Reshaping a helical minibinder against ComFB

ComFB is a small bacterial protein associated with late competence development, the stage at which cells become able to take up DNA. The site used here was mostly helical, a strip of valines and isoleucines bordered by acidic residues and, at one end, several lysines.

Target sequence: MVTLKNYMEEVVFNLIDSVLNDIDMCKCELCIKDIAALALNSLPPKYIVSEKGELYSKVNSLRSQFEVDVISAITKAAVLVKKTPRHK

The starting design was a minibinder of 77 residues: NSETIEEEYQRLLIKALKGNIKRAERDFKAAIRRYKRTLANGPGEGGISAEEYKADAEFYKNSIRNRKAEIIKTKNQ

Every structure and binding effect described here was computed, and none was measured.

At the start, the binder's first helix laid Tyr9, Leu13 and Leu17 along the target's Ile71 to Lys76 stretch, while its Glu8 paired with target Lys82. The second helix reached target Ser64, Glu67 and Val68. All replacements were in the binder, and each variant was built on the running best, initially this starting design.

1. With Glu8Leu/Tyr9Phe/Lys15His/Glu70Asp, the predicted association with the target deteriorated sharply. The variant could not be placed reliably, so its contacts are unknown. Leucine cannot form the salt bridge that Glu8 made with target Lys82, but any of the four replacements could have contributed.

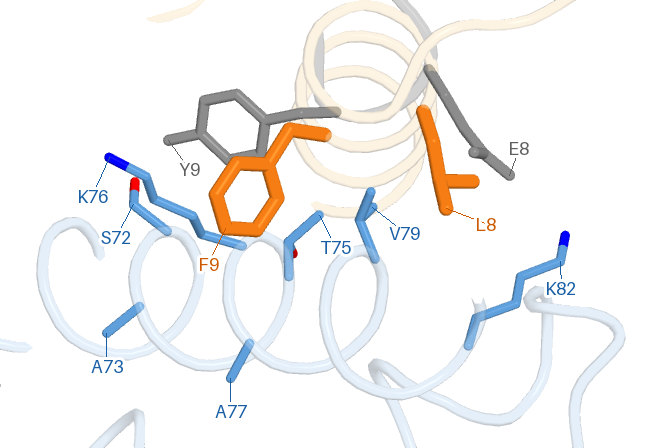
Tyr9Phe and Glu8Leu laid onto the earlier pose near target Thr75, Lys76 and Lys82, with old side chains gray, new ones orange and target residues blue. Throughout, dashed lines are the polar contacts of just the one model drawn; the text counts only contacts that most of the models share.

2. Against the running best, Phe59Met likely tied on modelled binding. The phenylalanine, on the second helix, had rested against target Ser64, whereas methionine found no lasting partner. That contact apparently contributed little, and Phe59 stayed.

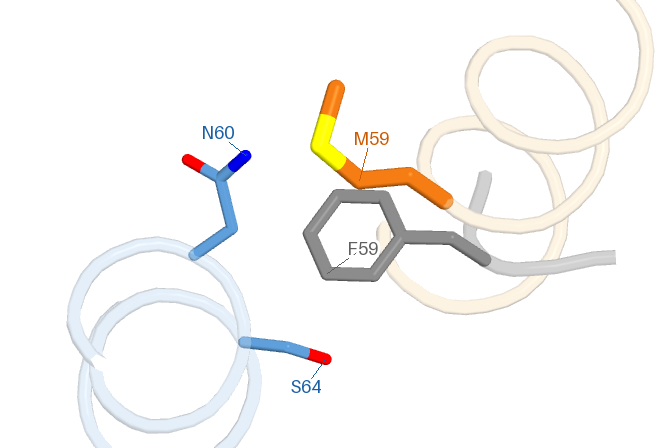
Phe59Met beside target Asn60 and Ser64.

3. The binder with Leu12Tyr was predicted to be a comparable hit to the running best. Tyrosine preserved this first-helix position's contact with target Ile23 and added a hydrogen bond to target Lys82. An exposed hydrogen bond competes with water, which may be why it brought no clear benefit. Leu12 stayed.

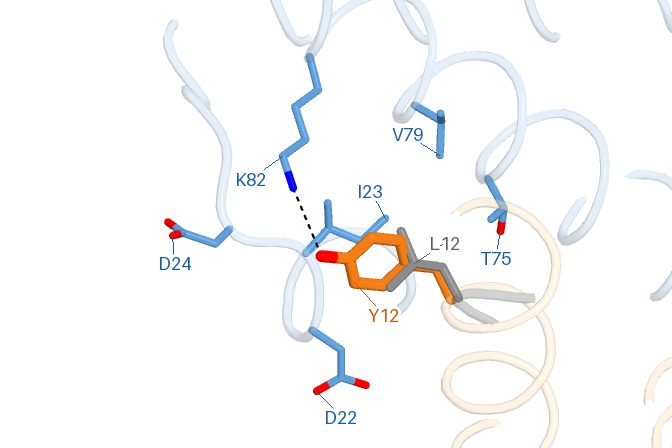
Leu12Tyr with target Ile23, Val79 and Lys82.

4. For Glu70Lys, predicted affinity was higher than for the running best. Both side chains leaned on target Val68 from the second helix, and binder Arg67 stopped packing against target Glu67, so the contacts do not explain the gain. A positive charge may simply have suited the neighbourhood of that acidic target residue. Lys70 was carried forward.

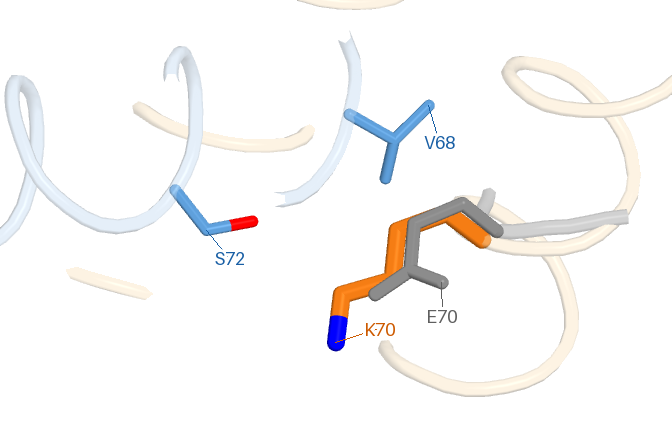
Glu70Lys next to target Val68 and Ser72.

5. With Ala16Val, the modelled association seemed to hold. Alanine on the first helix had only grazed the target, while the larger valine reached target Val19 and Ile23. Other contacts shifted both ways, with binder Leu13 exchanging target Ile71 for Thr75, so the effects may have cancelled. The replacement was not adopted.

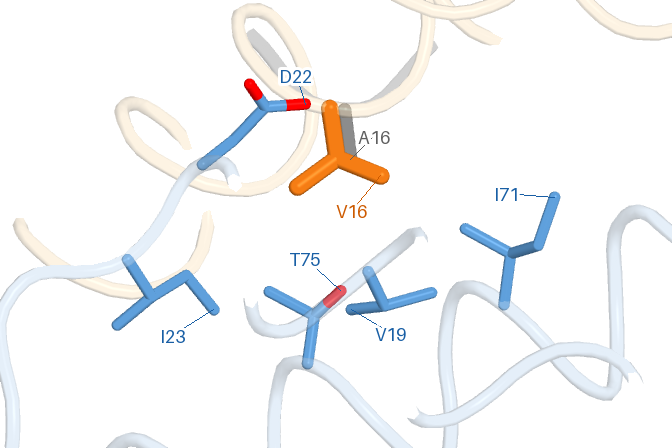
Ala16Val among target Val19, Ile23 and Ile71.

6. Against the running best, Glu8Asp likely lost on predicted binding. Glutamate had touched target Val79 and formed salt bridges with target Lys82 and Lys83. Aspartate, one carbon shorter, kept the Val79 and Lys83 contacts but missed Lys82, suggesting that reach mattered even with the charge preserved.

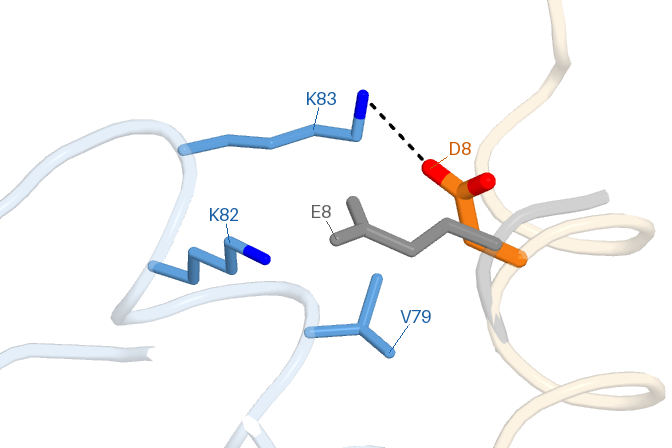
Glu8Asp facing target Val79, Lys82 and Lys83.

7. The binder with Glu8Met was a weaker predicted hit than the running best. Methionine lay against target Val79 and Lys83 but could form no salt bridge. Together with the aspartate result, this suggested that the position needed both length and negative charge. Glu8 stayed.

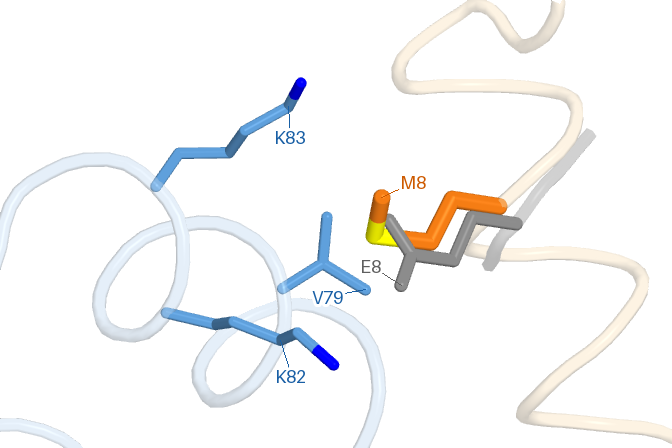
Glu8Met with target Val79, Lys82 and Lys83.

8. For Glu8Ala/Tyr9Asn/Lys15Asn/Arg67Met, computed affinity was lower. The binder settled in a different pose, with none of the new side chains consistently on the target. Losing the salt bridges to target Lys82, Lys83 and Glu67, along with a ring that covered target Ser72, Thr75 and Lys76, probably loosened both helices.

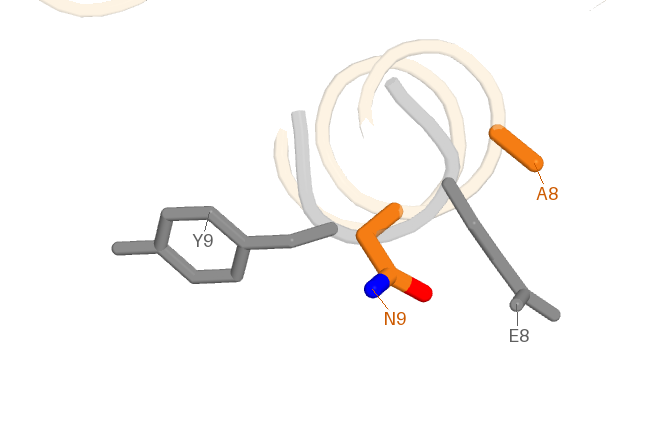
Tyr9Asn and Glu8Ala with the old binder laid onto the new pose, where no target residue is near enough to draw.

9. With Arg67Tyr, the predicted association improved. Arginine on the second helix had formed a salt bridge with target Glu67. Tyrosine hydrogen-bonded to that residue and packed against it and target Val68 and Ile71, so a ring with a polar tip seemed to suit this partly greasy, partly acidic patch. The first helix also gained contacts with target Ser18 and Val19. This variant became the running best.

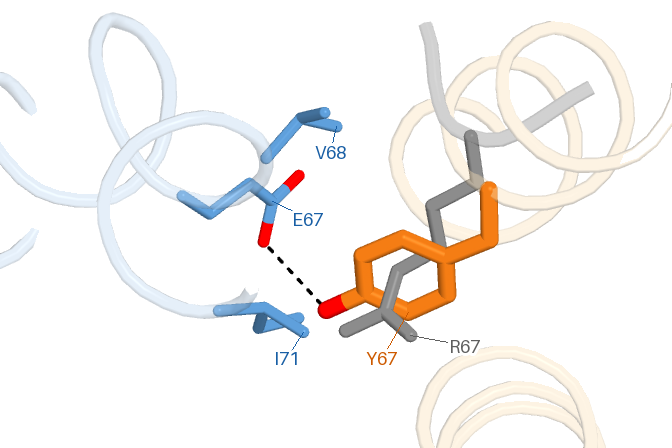
Arg67Tyr beside target Glu67, Val68 and Ile71.

10. Against the running best, Ala16Lys/Arg23Lys/Asn66Ser/Tyr67Trp likely lost on computed binding. Binder Lys16 gained a salt bridge to target Asp22 and hydrogen bonds to target Ser18, but binder positions 20 and 23 let go of that serine. Tryptophan only brushed the patch that tyrosine had covered. These losses plausibly outweighed the new bonds.

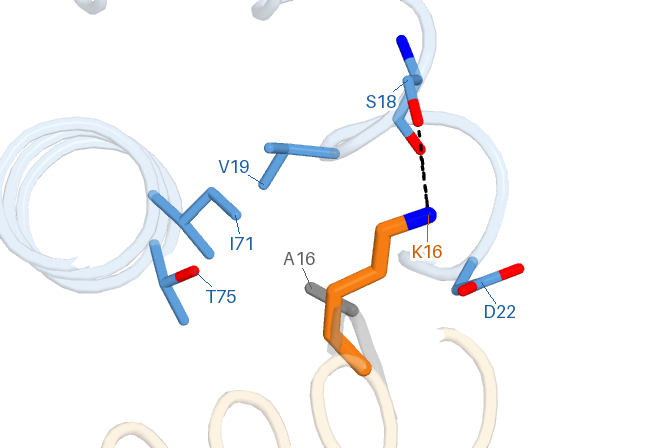
Ala16Lys near target Ser18, Val19 and Asp22.

11. The binder with Glu8Asp/Tyr9Trp/Lys15Arg/Arg23Ala was predicted to be a far weaker hit. Its pose changed, and all four first-helix positions lost their partners, among them target Ser18, Asp22, Thr75 and Lys82. Three of the replacements kept their chemical class, but similar chemistry does not guarantee a similar fit.

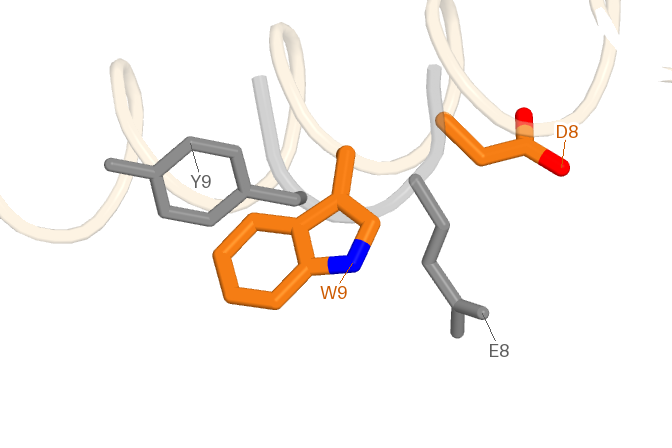
Tyr9Trp and Glu8Asp, with the old binder superimposed on the new pose and no target residue within drawing distance.

12. For Leu13Ser/Lys15Arg/Asn20Trp/Arg23Leu, expected affinity was far lower, and no dependable pose emerged. Binder Leu13 had sat against target Ile71, Ser72 and Thr75, while the other three residues met target Ser18 or Asp22. A small polar serine and a bulky tryptophan may have disturbed both patches, though the cause could not be traced.

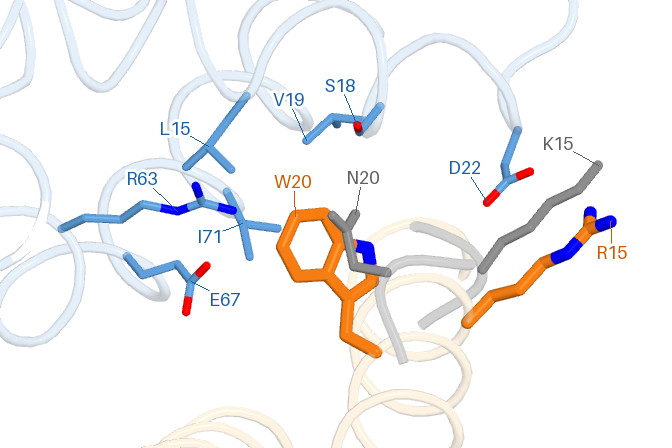
Asn20Trp and Lys15Arg shown with target Ser18, Val19, Asp22 and Ile71.

13. With Ile5Leu/Tyr9Met/Leu12Val/Leu13Ser, the modelled association deteriorated greatly. The original residues had formed a ridge along the first helix, touching target Ile23 and the stretch from Ile71 to Lys83. The binder shifted, and none of their replacements held a contact, perhaps because the ridge had lost too much nonpolar bulk.

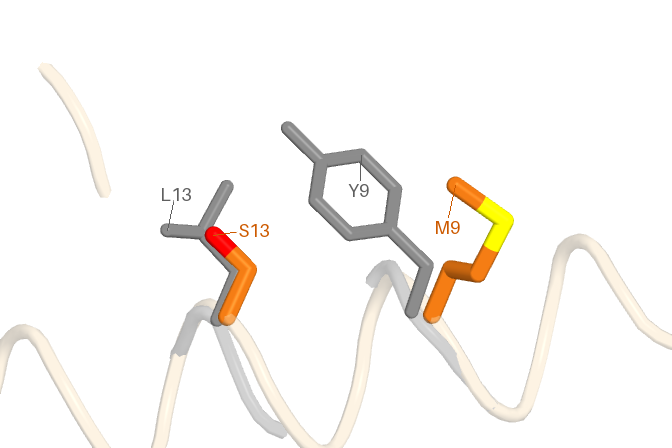
Tyr9Met and Leu13Ser with the old binder overlaid on the new pose, without any target residue close enough to show.

14. Against the running best, Ala16Val/Asn20Glu/Glu25Lys/Gly46Asp likely won on predicted binding. Valine extended the contact with target Val19 to Ile23, and Glu20 kept the hydrogen bond to target Ser18. Binder Arg23 gained a hydrogen bond to that serine's backbone and a salt bridge to target Asp22, although binder Leu12 and Leu13 lost some packing. Neither Lys25 on the first helix nor Asp46 in the loop steadily touched the target. Ala16Val alone had tied earlier, and no single replacement could be credited. All four were carried forward.

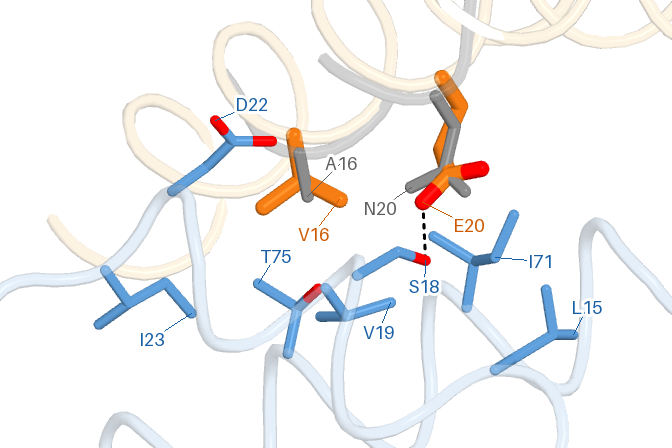
Ala16Val and Asn20Glu alongside target Ser18, Val19, Asp22 and Ile23.

15. The binder with Glu8Lys/Leu12Ile/Leu17Ala/Tyr67Arg was a far weaker predicted hit. It adopted another pose, with all four positions disengaged. Lys8 would be expected to repel target Lys82 and Lys83, while removing Leu17 and Tyr67 took away packing on target Ile71 from both helices.

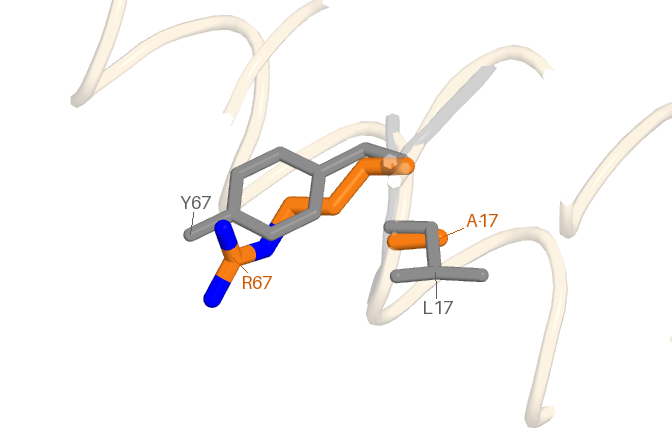
Tyr67Arg and Leu17Ala with the old binder placed on the new pose and no target residue in drawing range.

16. For Glu8Met/Lys15Asn/Val16His/Leu17Val, modelled affinity was lower. Histidine fitted against target Ser18, Val19 and Ile71 and hydrogen-bonded to target Asp22, but binder Glu20 and Arg23 lost their bonds to that serine. The shorter Asn15 and Val17 scarcely reached target Asp22 and Ile71, respectively. Methionine again gave up the salt bridges at position 8, a probable contributor given its result alone.

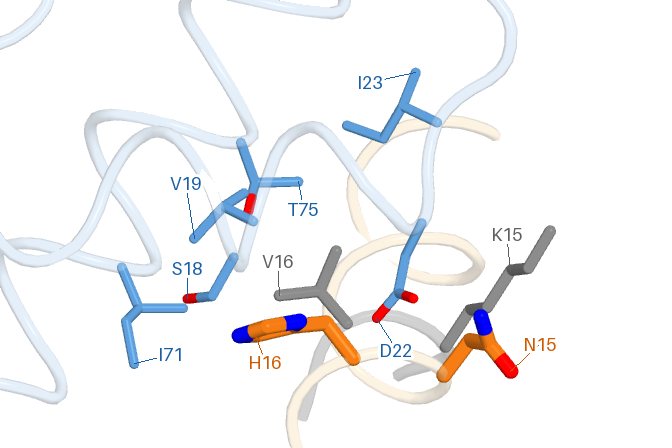
Val16His and Lys15Asn near target Ser18, Val19, Asp22 and Ile71.

17. With Glu3Ile/Glu8Ala/Leu13Phe/Tyr67Phe, the computed association seemed to deteriorate. Phe13 added contact with target Ile71, and Phe67 kept tyrosine's packing but lacked the hydroxyl that had bonded to target Glu67. Ala8 lost the target's Val79, Lys82 and Lys83, and Ile3, near the binder's tip, made no lasting contact. The missing polar interactions were a plausible cause.

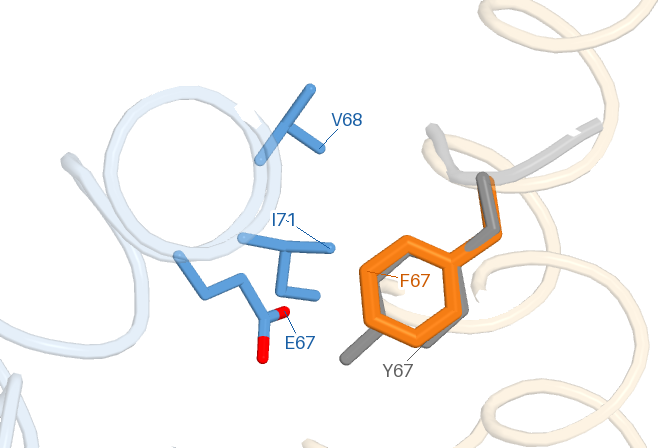
Tyr67Phe against target Glu67, Val68 and Ile71.

The overall best was variant 14, which carried Ala16Val/Asn20Glu/Glu25Lys/Gly46Asp/Arg67Tyr/Glu70Lys relative to the start. It was predicted to bind far better than the starting design, with a confidently modelled interface.

Final sequence: NSETIEEEYQRLLIKVLKGEIKRAKRDFKAAIRRYKRTLANGPGEDGISAEEYKADAEFYKNSIRNYKAKIIKTKNQ

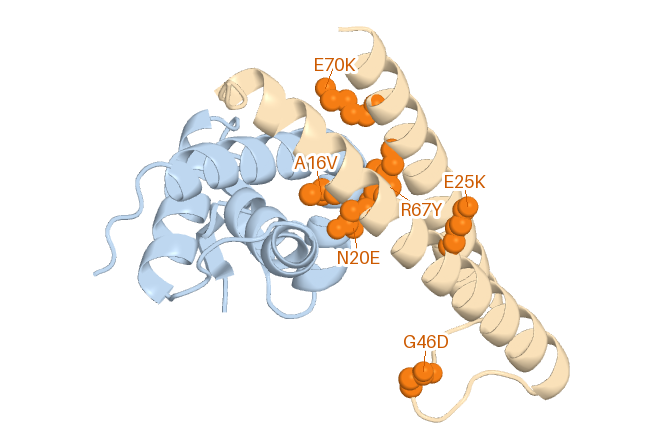
The final complex, with the target pale blue, the binder pale orange and side chains that differ from the start as orange spheres.

Against ComFB, the predictions favored a long acidic side chain at binder position 8, able to reach both target Lys82 and Lys83. On the second helix they favored tyrosine at 67, bonding to target Glu67 while covering Val68 and Ile71, and lysine over glutamate at 70. Single replacements supported each of these preferences.

The rest of the evidence came from combined replacements and was less certain. It favored keeping binder Tyr9, Leu13 and Leu17 as a bulky, largely nonpolar face against the target's Ile71 to Lys76 stretch. It also favored binder Lys15, Glu20 and Arg23 as polar partners for target Ser18 and Asp22, with a small nonpolar residue at 16. Binder positions 12 and 59 each tolerated a replacement without gain. The predictions argued against shortening or neutralizing Glu8, shrinking the nonpolar face, or giving up several established contacts at once.